Swaps in a nanobody against an Actinomycetes collagen-like protein

The target is a collagen-like protein from Actinomycetes: MLVAAMLMGTVSTQATAGGGGGHEGDGNCSHTCPHGPQGPPGPPGPPGPPGPPGPPGPTLPTLIVQETYTLTSGLNTGIAVCPPGTVITGGGMKTPLGGNNLTVQVYESYPSADNTWTLSFNNSASTTGSYVVYAICLPVTPAS

The starting nanobody, numbered sequentially along its chain, is: EVQLVESGGGLVQAGGSLRLSCVASGIDLALSTNAWYRQPPGNERDWVATINNENPTYADSVKGRFTVSRDNAKNTLYLQMNSLEPEDTATYYCWDSKAQIWGQGTLVTVSS

Co-folded model of the target and the binder:
Amino acid sequence: MLVAAMLMGTVSTQATAGGGGGHEGDGNCSHTCPHGPQGPPGPPGPPGPPGPPGPPGPTLPTLIVQETYTLTSGLNTGIAVCPPGTVITGGGMKTPLGGNNLTVQVYESYPSADNTWTLSFNNSASTTGSYVVYAICLPVTPAS
Amino acid sequence: EVQLVESGGGLVQAGGSLRLSCVASGIDLALSTNAWYRQPPGNERDWVATINNENPTYADSVKGRFTVSRDNAKNTLYLQMNSLEPEDTATYYCWDSKAQIWGQGTLVTVSS
Repeated sequence: MLVAAMLMGTVSTQATAGGGGGHEGDGNCSHTCPHGPQGPPGPPGPPGPPGPPGPPGPTLPTLIVQETYTLTSGLNTGIAVCPPGTVITGGGMKTPLGGNNLTVQVYESYPSADNTWTLSFNNSASTTGSYVVYAICLPVTPAS
Repeated sequence: EVQLVESGGGLVQAGGSLRLSCVASGIDLALSTNAWYRQPPGNERDWVATINNENPTYADSVKGRFTVSRDNAKNTLYLQMNSLEPEDTATYYCWDSKAQIWGQGTLVTVSS
């Protein structure tokens, strides 16, 4: 609308309309030099600082979940799921072959959901049995 | 079909005891982590206890009064509840981590 555009353009905040009369050409400044109109108020101060951090939440012990799976040759995929009311903070696995096992190659080890650890690995040996997937779970305080 | 069925709930006076059972079918509880939860009337489900590989953990509010255990031969999870208080009144649910399922619940009412 033409009226809205004109309103935006017509606000004038001039402290001195027309910049004073009189010509200031003589060598005497006593009349005009020291005391023009007071400048406008300074800008608003900056926003206040952020508030302080909230208090620490309650500390609860972590829960360790474990799920046992059949170990086969080739690709193995397993998950561990944290109980309701907790969130995943870590995970891992245990095989019967121990820590010097050169036949296990992990492809994936990651939190696949808020409560789930997924682990995929290759077993290049013919060794079978079971393996365990772990989830390390942190309790969360429910709303209200 | 995979199923968890709780039983053993009922009315008990404060200071009394109950043992809850949760029978599993279609899954092997020994291969997973199991938990008991409870839902007081008008509130959310709260964690009570967890057991994995025979290692139990407990919520602070029940520690020393409740014992979770598992009988793998019967494929059954138990909750022994002693020194019951009116605040323990709730529907109790069992949960299995591998199947990610709940039972139907069993009501426990503790009268003062």

All structures and binding outcomes here are computed predictions, and none comes from an experiment.

1. What does swapping Q to M at position 100, in the binder's CDR3 loop, do? Predicted affinity stays about level, so the starting sequence remains the working design. Both side chains rest against target V81, which suggests that this contact does not need glutamine's amide.

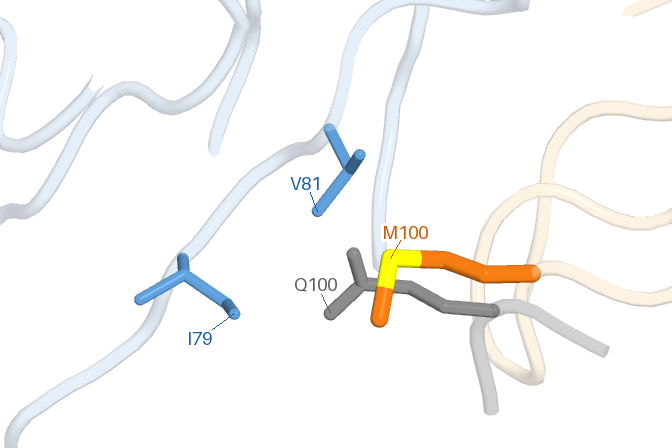
Q to M at position 100 is shown near target I79 and V81, with the old side chain gray, the new one orange and target residues blue. Only one of the repeated predictions is pictured each time, with dashes for its possible hydrogen bonds; the text counts only contacts that most of the models share.

2. How does a mutant with N to D at position 52, in CDR2, fare? It is predicted to weaken binding and is dropped. Binder N52 hydrogen-bonds to the backbone of target I64 and lies against target Q66. Aspartate adds a negative charge and lacks the amide's hydrogen-bond donor, a plausible cause, but the mutant cannot be placed reliably on the target.

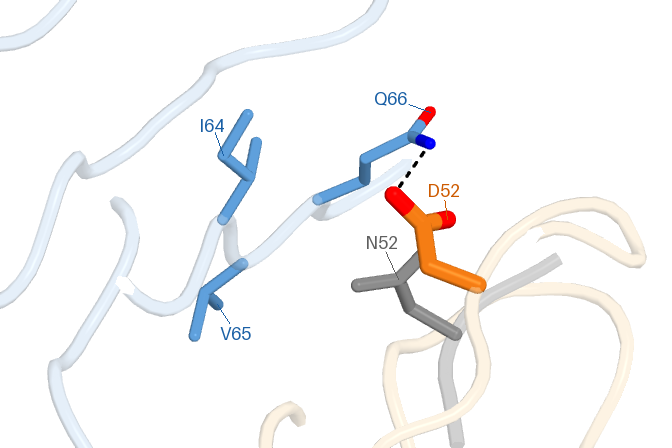
N to D at position 52 is shown with target I64, V65 and Q66.

3. What about N to L at position 52? Predicted affinity falls, and N52 stays. Leucine is similar in size but cannot form the side-chain hydrogen bond to target I64. That explanation is tentative, since the modelled complex is too uncertain to read.

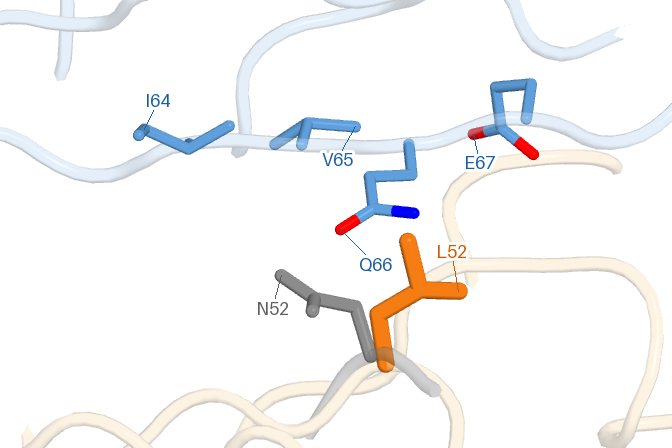
N to L at position 52 appears beside target I64 through E67.

4. What follows from S to R at position 32, in CDR1, together with K to R at position 98, in CDR3? The pair is predicted to impair binding, and neither swap is kept. Binder S32 only grazes target Q66 and E67, while binder K98 hydrogen-bonds to the backbone of target T68 and leans on target Y69. Bulky arginines may crowd this strand, but the mutant has no dependable structure and neither swap can be singled out.

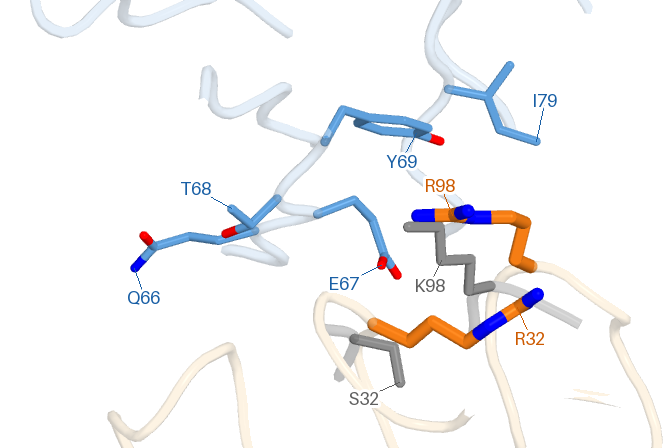
S to R at position 32 and K to R at position 98 are shown with target Q66 through Y69.

5. How does CDR2 respond to N to I at position 53 plus T to N at position 57? The modelled interaction gets stronger, and this mutant becomes the working design. Where N53 only brushes target Q66, I53 hydrogen-bonds to it through its own backbone and nestles against target Q66 and V132. Binder N52 also gains a hydrogen bond to Q66. Position 57 makes no lasting contact before or after, so isoleucine's nonpolar surface is the likelier cause, though the swaps are not tested separately.

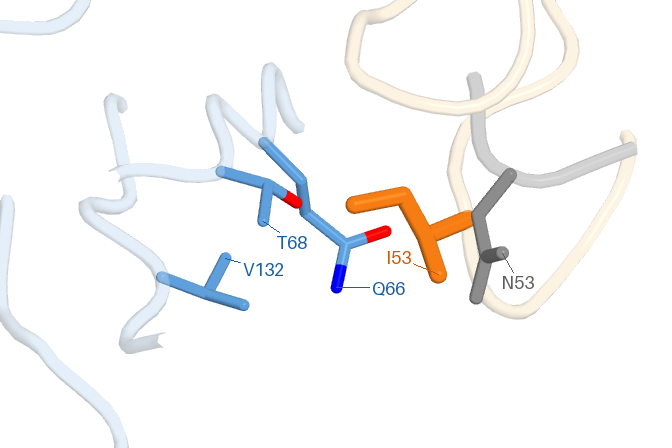
N to I at position 53 is shown with target Q66, T68 and V132.

6. What is the effect of K to H at position 98? It is predicted to improve binding and is carried forward. In the working design, K98 bonds through its backbone to target E67 and through its side chain to the backbone of target T68. H98 instead lies against E67 and hydrogen-bonds to it with its ring. A compact polar ring may suit this glutamate, even though binder N52 loses its bond to target Q66.

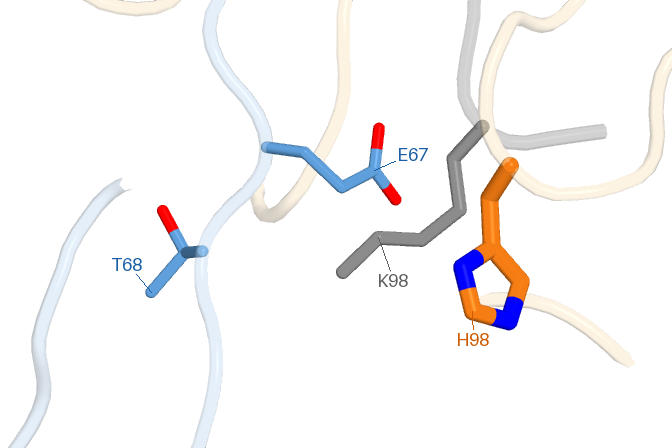
K to H at position 98 appears with target E67 and T68.

7. What happens with T to A at position 33, in CDR1? Predicted affinity falls sharply, so T33 is retained. This threonine sits against target V65 and bonds to the backbone of target Q66 through both its own backbone and its hydroxyl. Alanine lacks the hydroxyl and offers less surface, which probably removes an anchor, although no trustworthy arrangement emerges for the mutant.

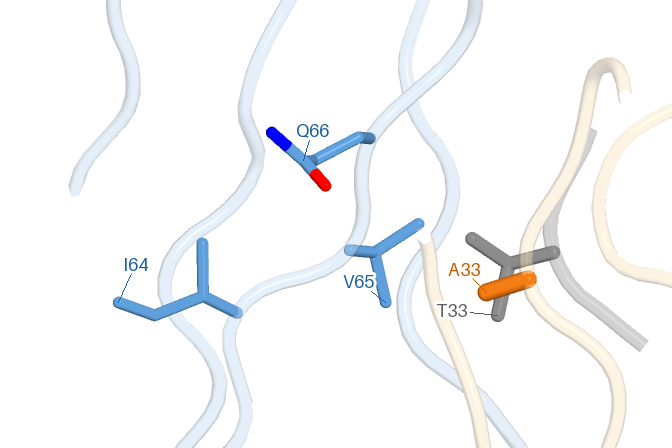
T to A at position 33 is shown with target I64, V65 and Q66.

8. How do N to T at position 52 and N to S at position 57 fare together? The modelled interaction gets weaker, and both are discarded. T52 hydrogen-bonds to target Q66 but gives up the bond to the backbone of target I64, while position 57 skims target L63 either way. Binder E54 and H98 lose their packing against target Q66 and E67, respectively, though H98 gains a backbone bond to E67. The missing I64 bond is a reasonable suspect, but the paired swaps leave the cause open.

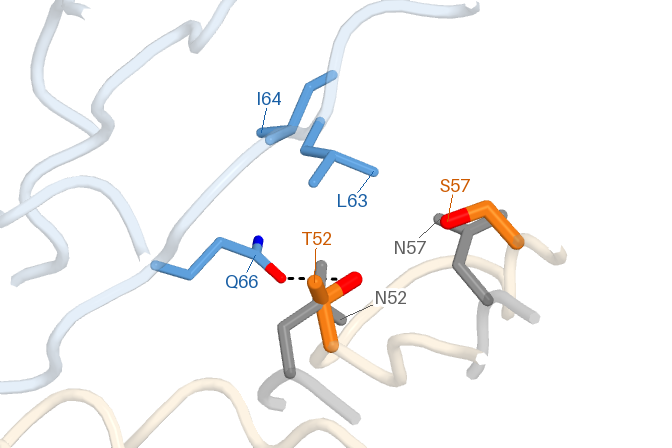
N to T at position 52 and N to S at position 57 appear with target L63, I64 and Q66.

9. What does T to V at position 50, in CDR2, bring? Predicted affinity rises, and V50 joins the working design. T50 hardly reaches target L63, whereas valine settles against it. Replacing a hydroxyl with a methyl group probably suits this nonpolar patch. Binder W47 also gains contact with target P139, and binder N52 regains its bond to target Q66.

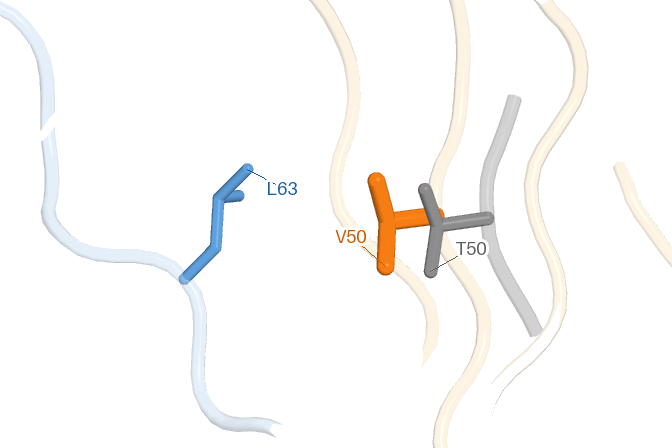
T to V at position 50 is shown beside target L63.

10. What comes of N to Q at position 34, in CDR1? The swap is predicted to boost binding and is kept. Neither residue touches the target consistently, and binder N52 loses its bond to target Q66, so the contacts do not explain the gain.

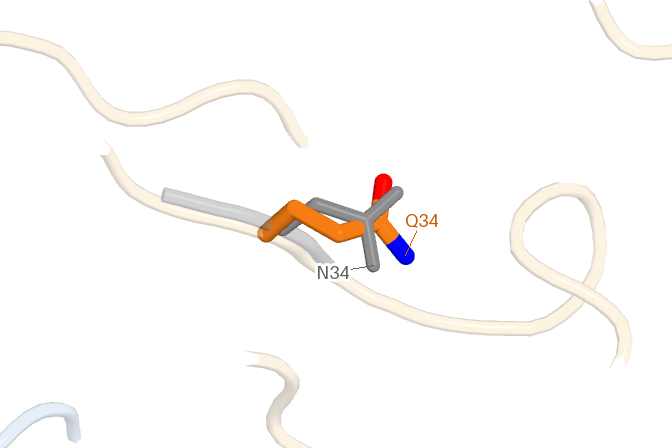
N to Q at position 34 is shown, with no target residue near enough to draw.

11. How does S to Q at position 32 turn out? It is predicted to diminish binding, and S32 stays. The longer glutamine hydrogen-bonds to the backbone of target T68, but binder T33 loses its backbone pairing with target Q66, and binder H98 shifts its packing from target E67 to Y69. The new bond seems to come at its neighbours' expense.

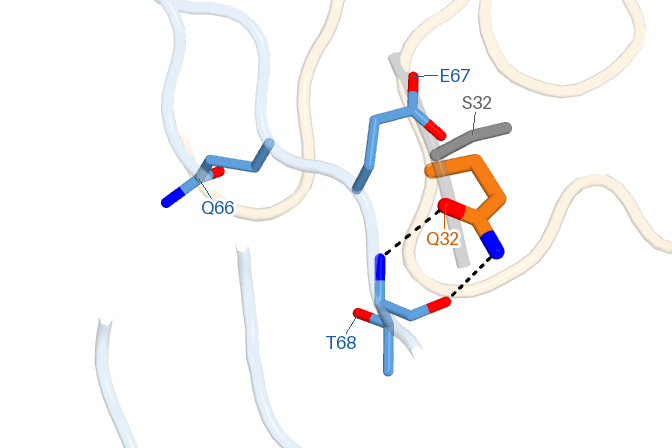
S to Q at position 32 appears with target Q66, E67 and T68.

12. What about S to L at position 32? The modelled interaction gets much weaker, and the mutant is set aside. Leucine presses against target E67, which serine only grazes, and binder T33 again loses its backbone pairing with target Q66. Bulk may be unwelcome here, especially nonpolar bulk beside a charged glutamate.

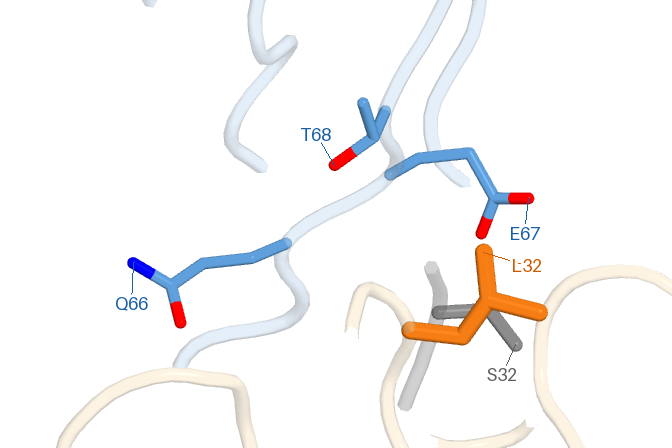
S to L at position 32 is shown with target Q66, E67 and T68.

13. What results from L to G at position 31, in CDR1, with E to P at position 54, in CDR2? Predicted affinity falls steeply, and neither is adopted. G31 keeps the backbone bonds to target T68 but loses leucine's packing there. P54 loses the hydrogen bonds and packing that E54 has with target Q66, and binder N52 and I53 stop resting against Q66 too. A new bond from binder S32 to target E67 apparently cannot compensate. Either swap, or both, could be responsible.

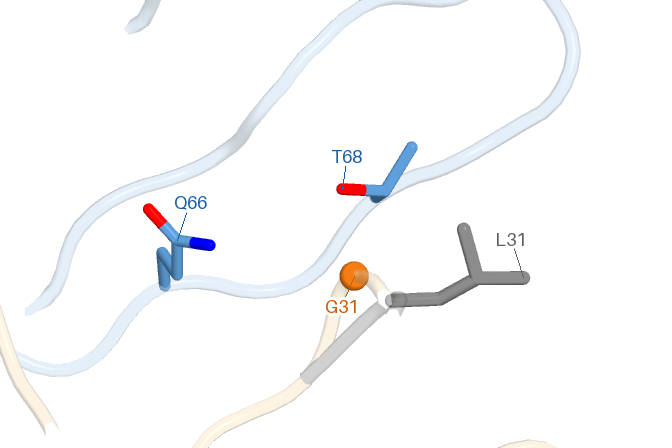
L to G at position 31 appears with target Q66 and T68.

14. What does N to D at position 52 do in the current working design? It is predicted to weaken binding, so N52 remains. D52 only brushes target I64, without asparagine's bond to it or its packing against target Q66. Backbone bonds also disappear from binder L31 to target T68 and from binder T33 and I53 to Q66, suggesting that N52 helps align both loops.

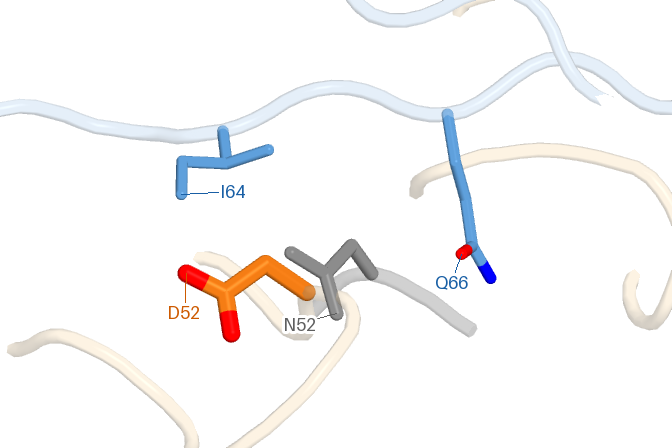
N to D at position 52 is shown with target I64 and Q66.

15. How does H to Y at position 98 compare? Predicted binding is essentially unchanged, and H98 is retained. Tyrosine still lies against target E67 but forms no hydrogen bond to it, so ring packing may matter more than that bond. Binder T33 also loses its backbone pairing with target Q66, which suggests that this loss alone need not be costly.

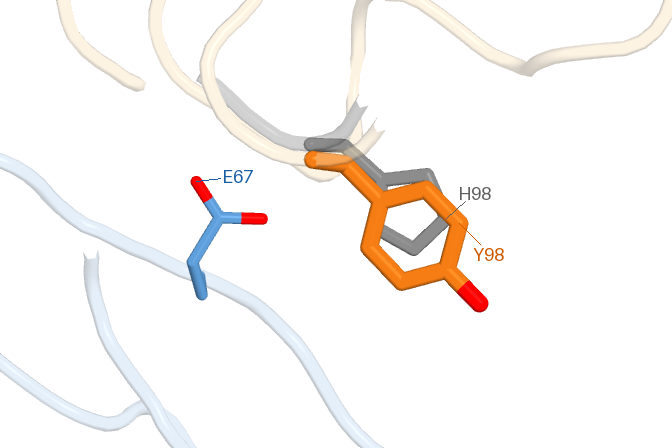
H to Y at position 98 appears beside target E67.

16. What does N to L at position 52 do in the current working design? It is predicted to impair binding severely and is rejected. Leucine touches target I64 but cannot hydrogen-bond to it as asparagine does, and the packing against target Q66 is gone. Binder L31, T33 and I53 lose the same backbone bonds as with aspartate, while binder H98 gains one to target E67. Nonpolar contact appears to be a poor substitute for the amide.

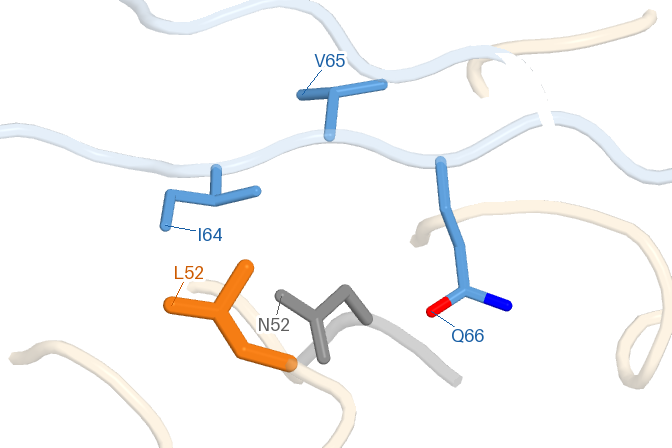
N to L at position 52 is shown with target I64, V65 and Q66.

The best design overall is mutant 10, which carries Q34, V50, I53, N57 and H98. Its interface is modelled with confidence, and its predicted binding is far stronger than the starting nanobody's: EVQLVESGGGLVQAGGSLRLSCVASGIDLALSTQAWYRQPPGNERDWVAVINIENPNYADSVKGRFTVSRDNAKNTLYLQMNSLEPEDTATYYCWDSHAQIWGQGTLVTVSS

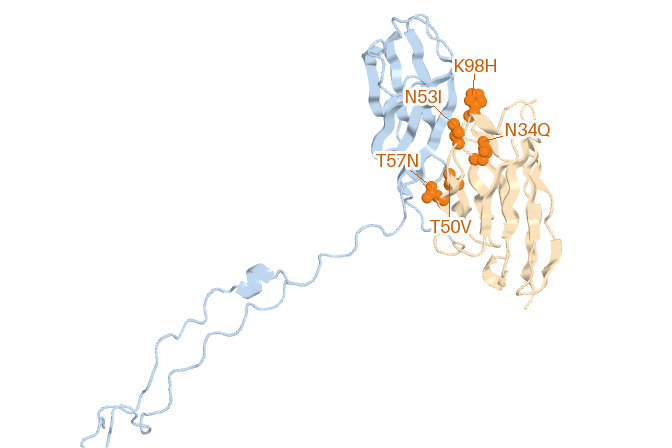
The whole final complex shows the target in pale blue, the binder in pale orange and the side chains that differ from the start as orange spheres.

The predictions favor a binder that follows the target strand from L63 to T68, with threonine at binder position 33 and asparagine at 52 bonding to its backbone. They favor nonpolar V50 against target L63 and a ring, histidine or tyrosine, at 98 against target E67. Binder L31 on target T68, and binder I53 and E54 on target Q66, also carry the interface, though their evidence comes from paired swaps. Glutamine is favored at 34 for unclear reasons, and position 100 accepts glutamine or methionine. Aromatic binder residues Y37, W47, W95 and W102, never varied, cover a set of target prolines, P83, P84 and P139. The predictions argue against enlarging S32, trimming T33 to alanine, replacing N52, or combining glycine at 31 with proline at 54.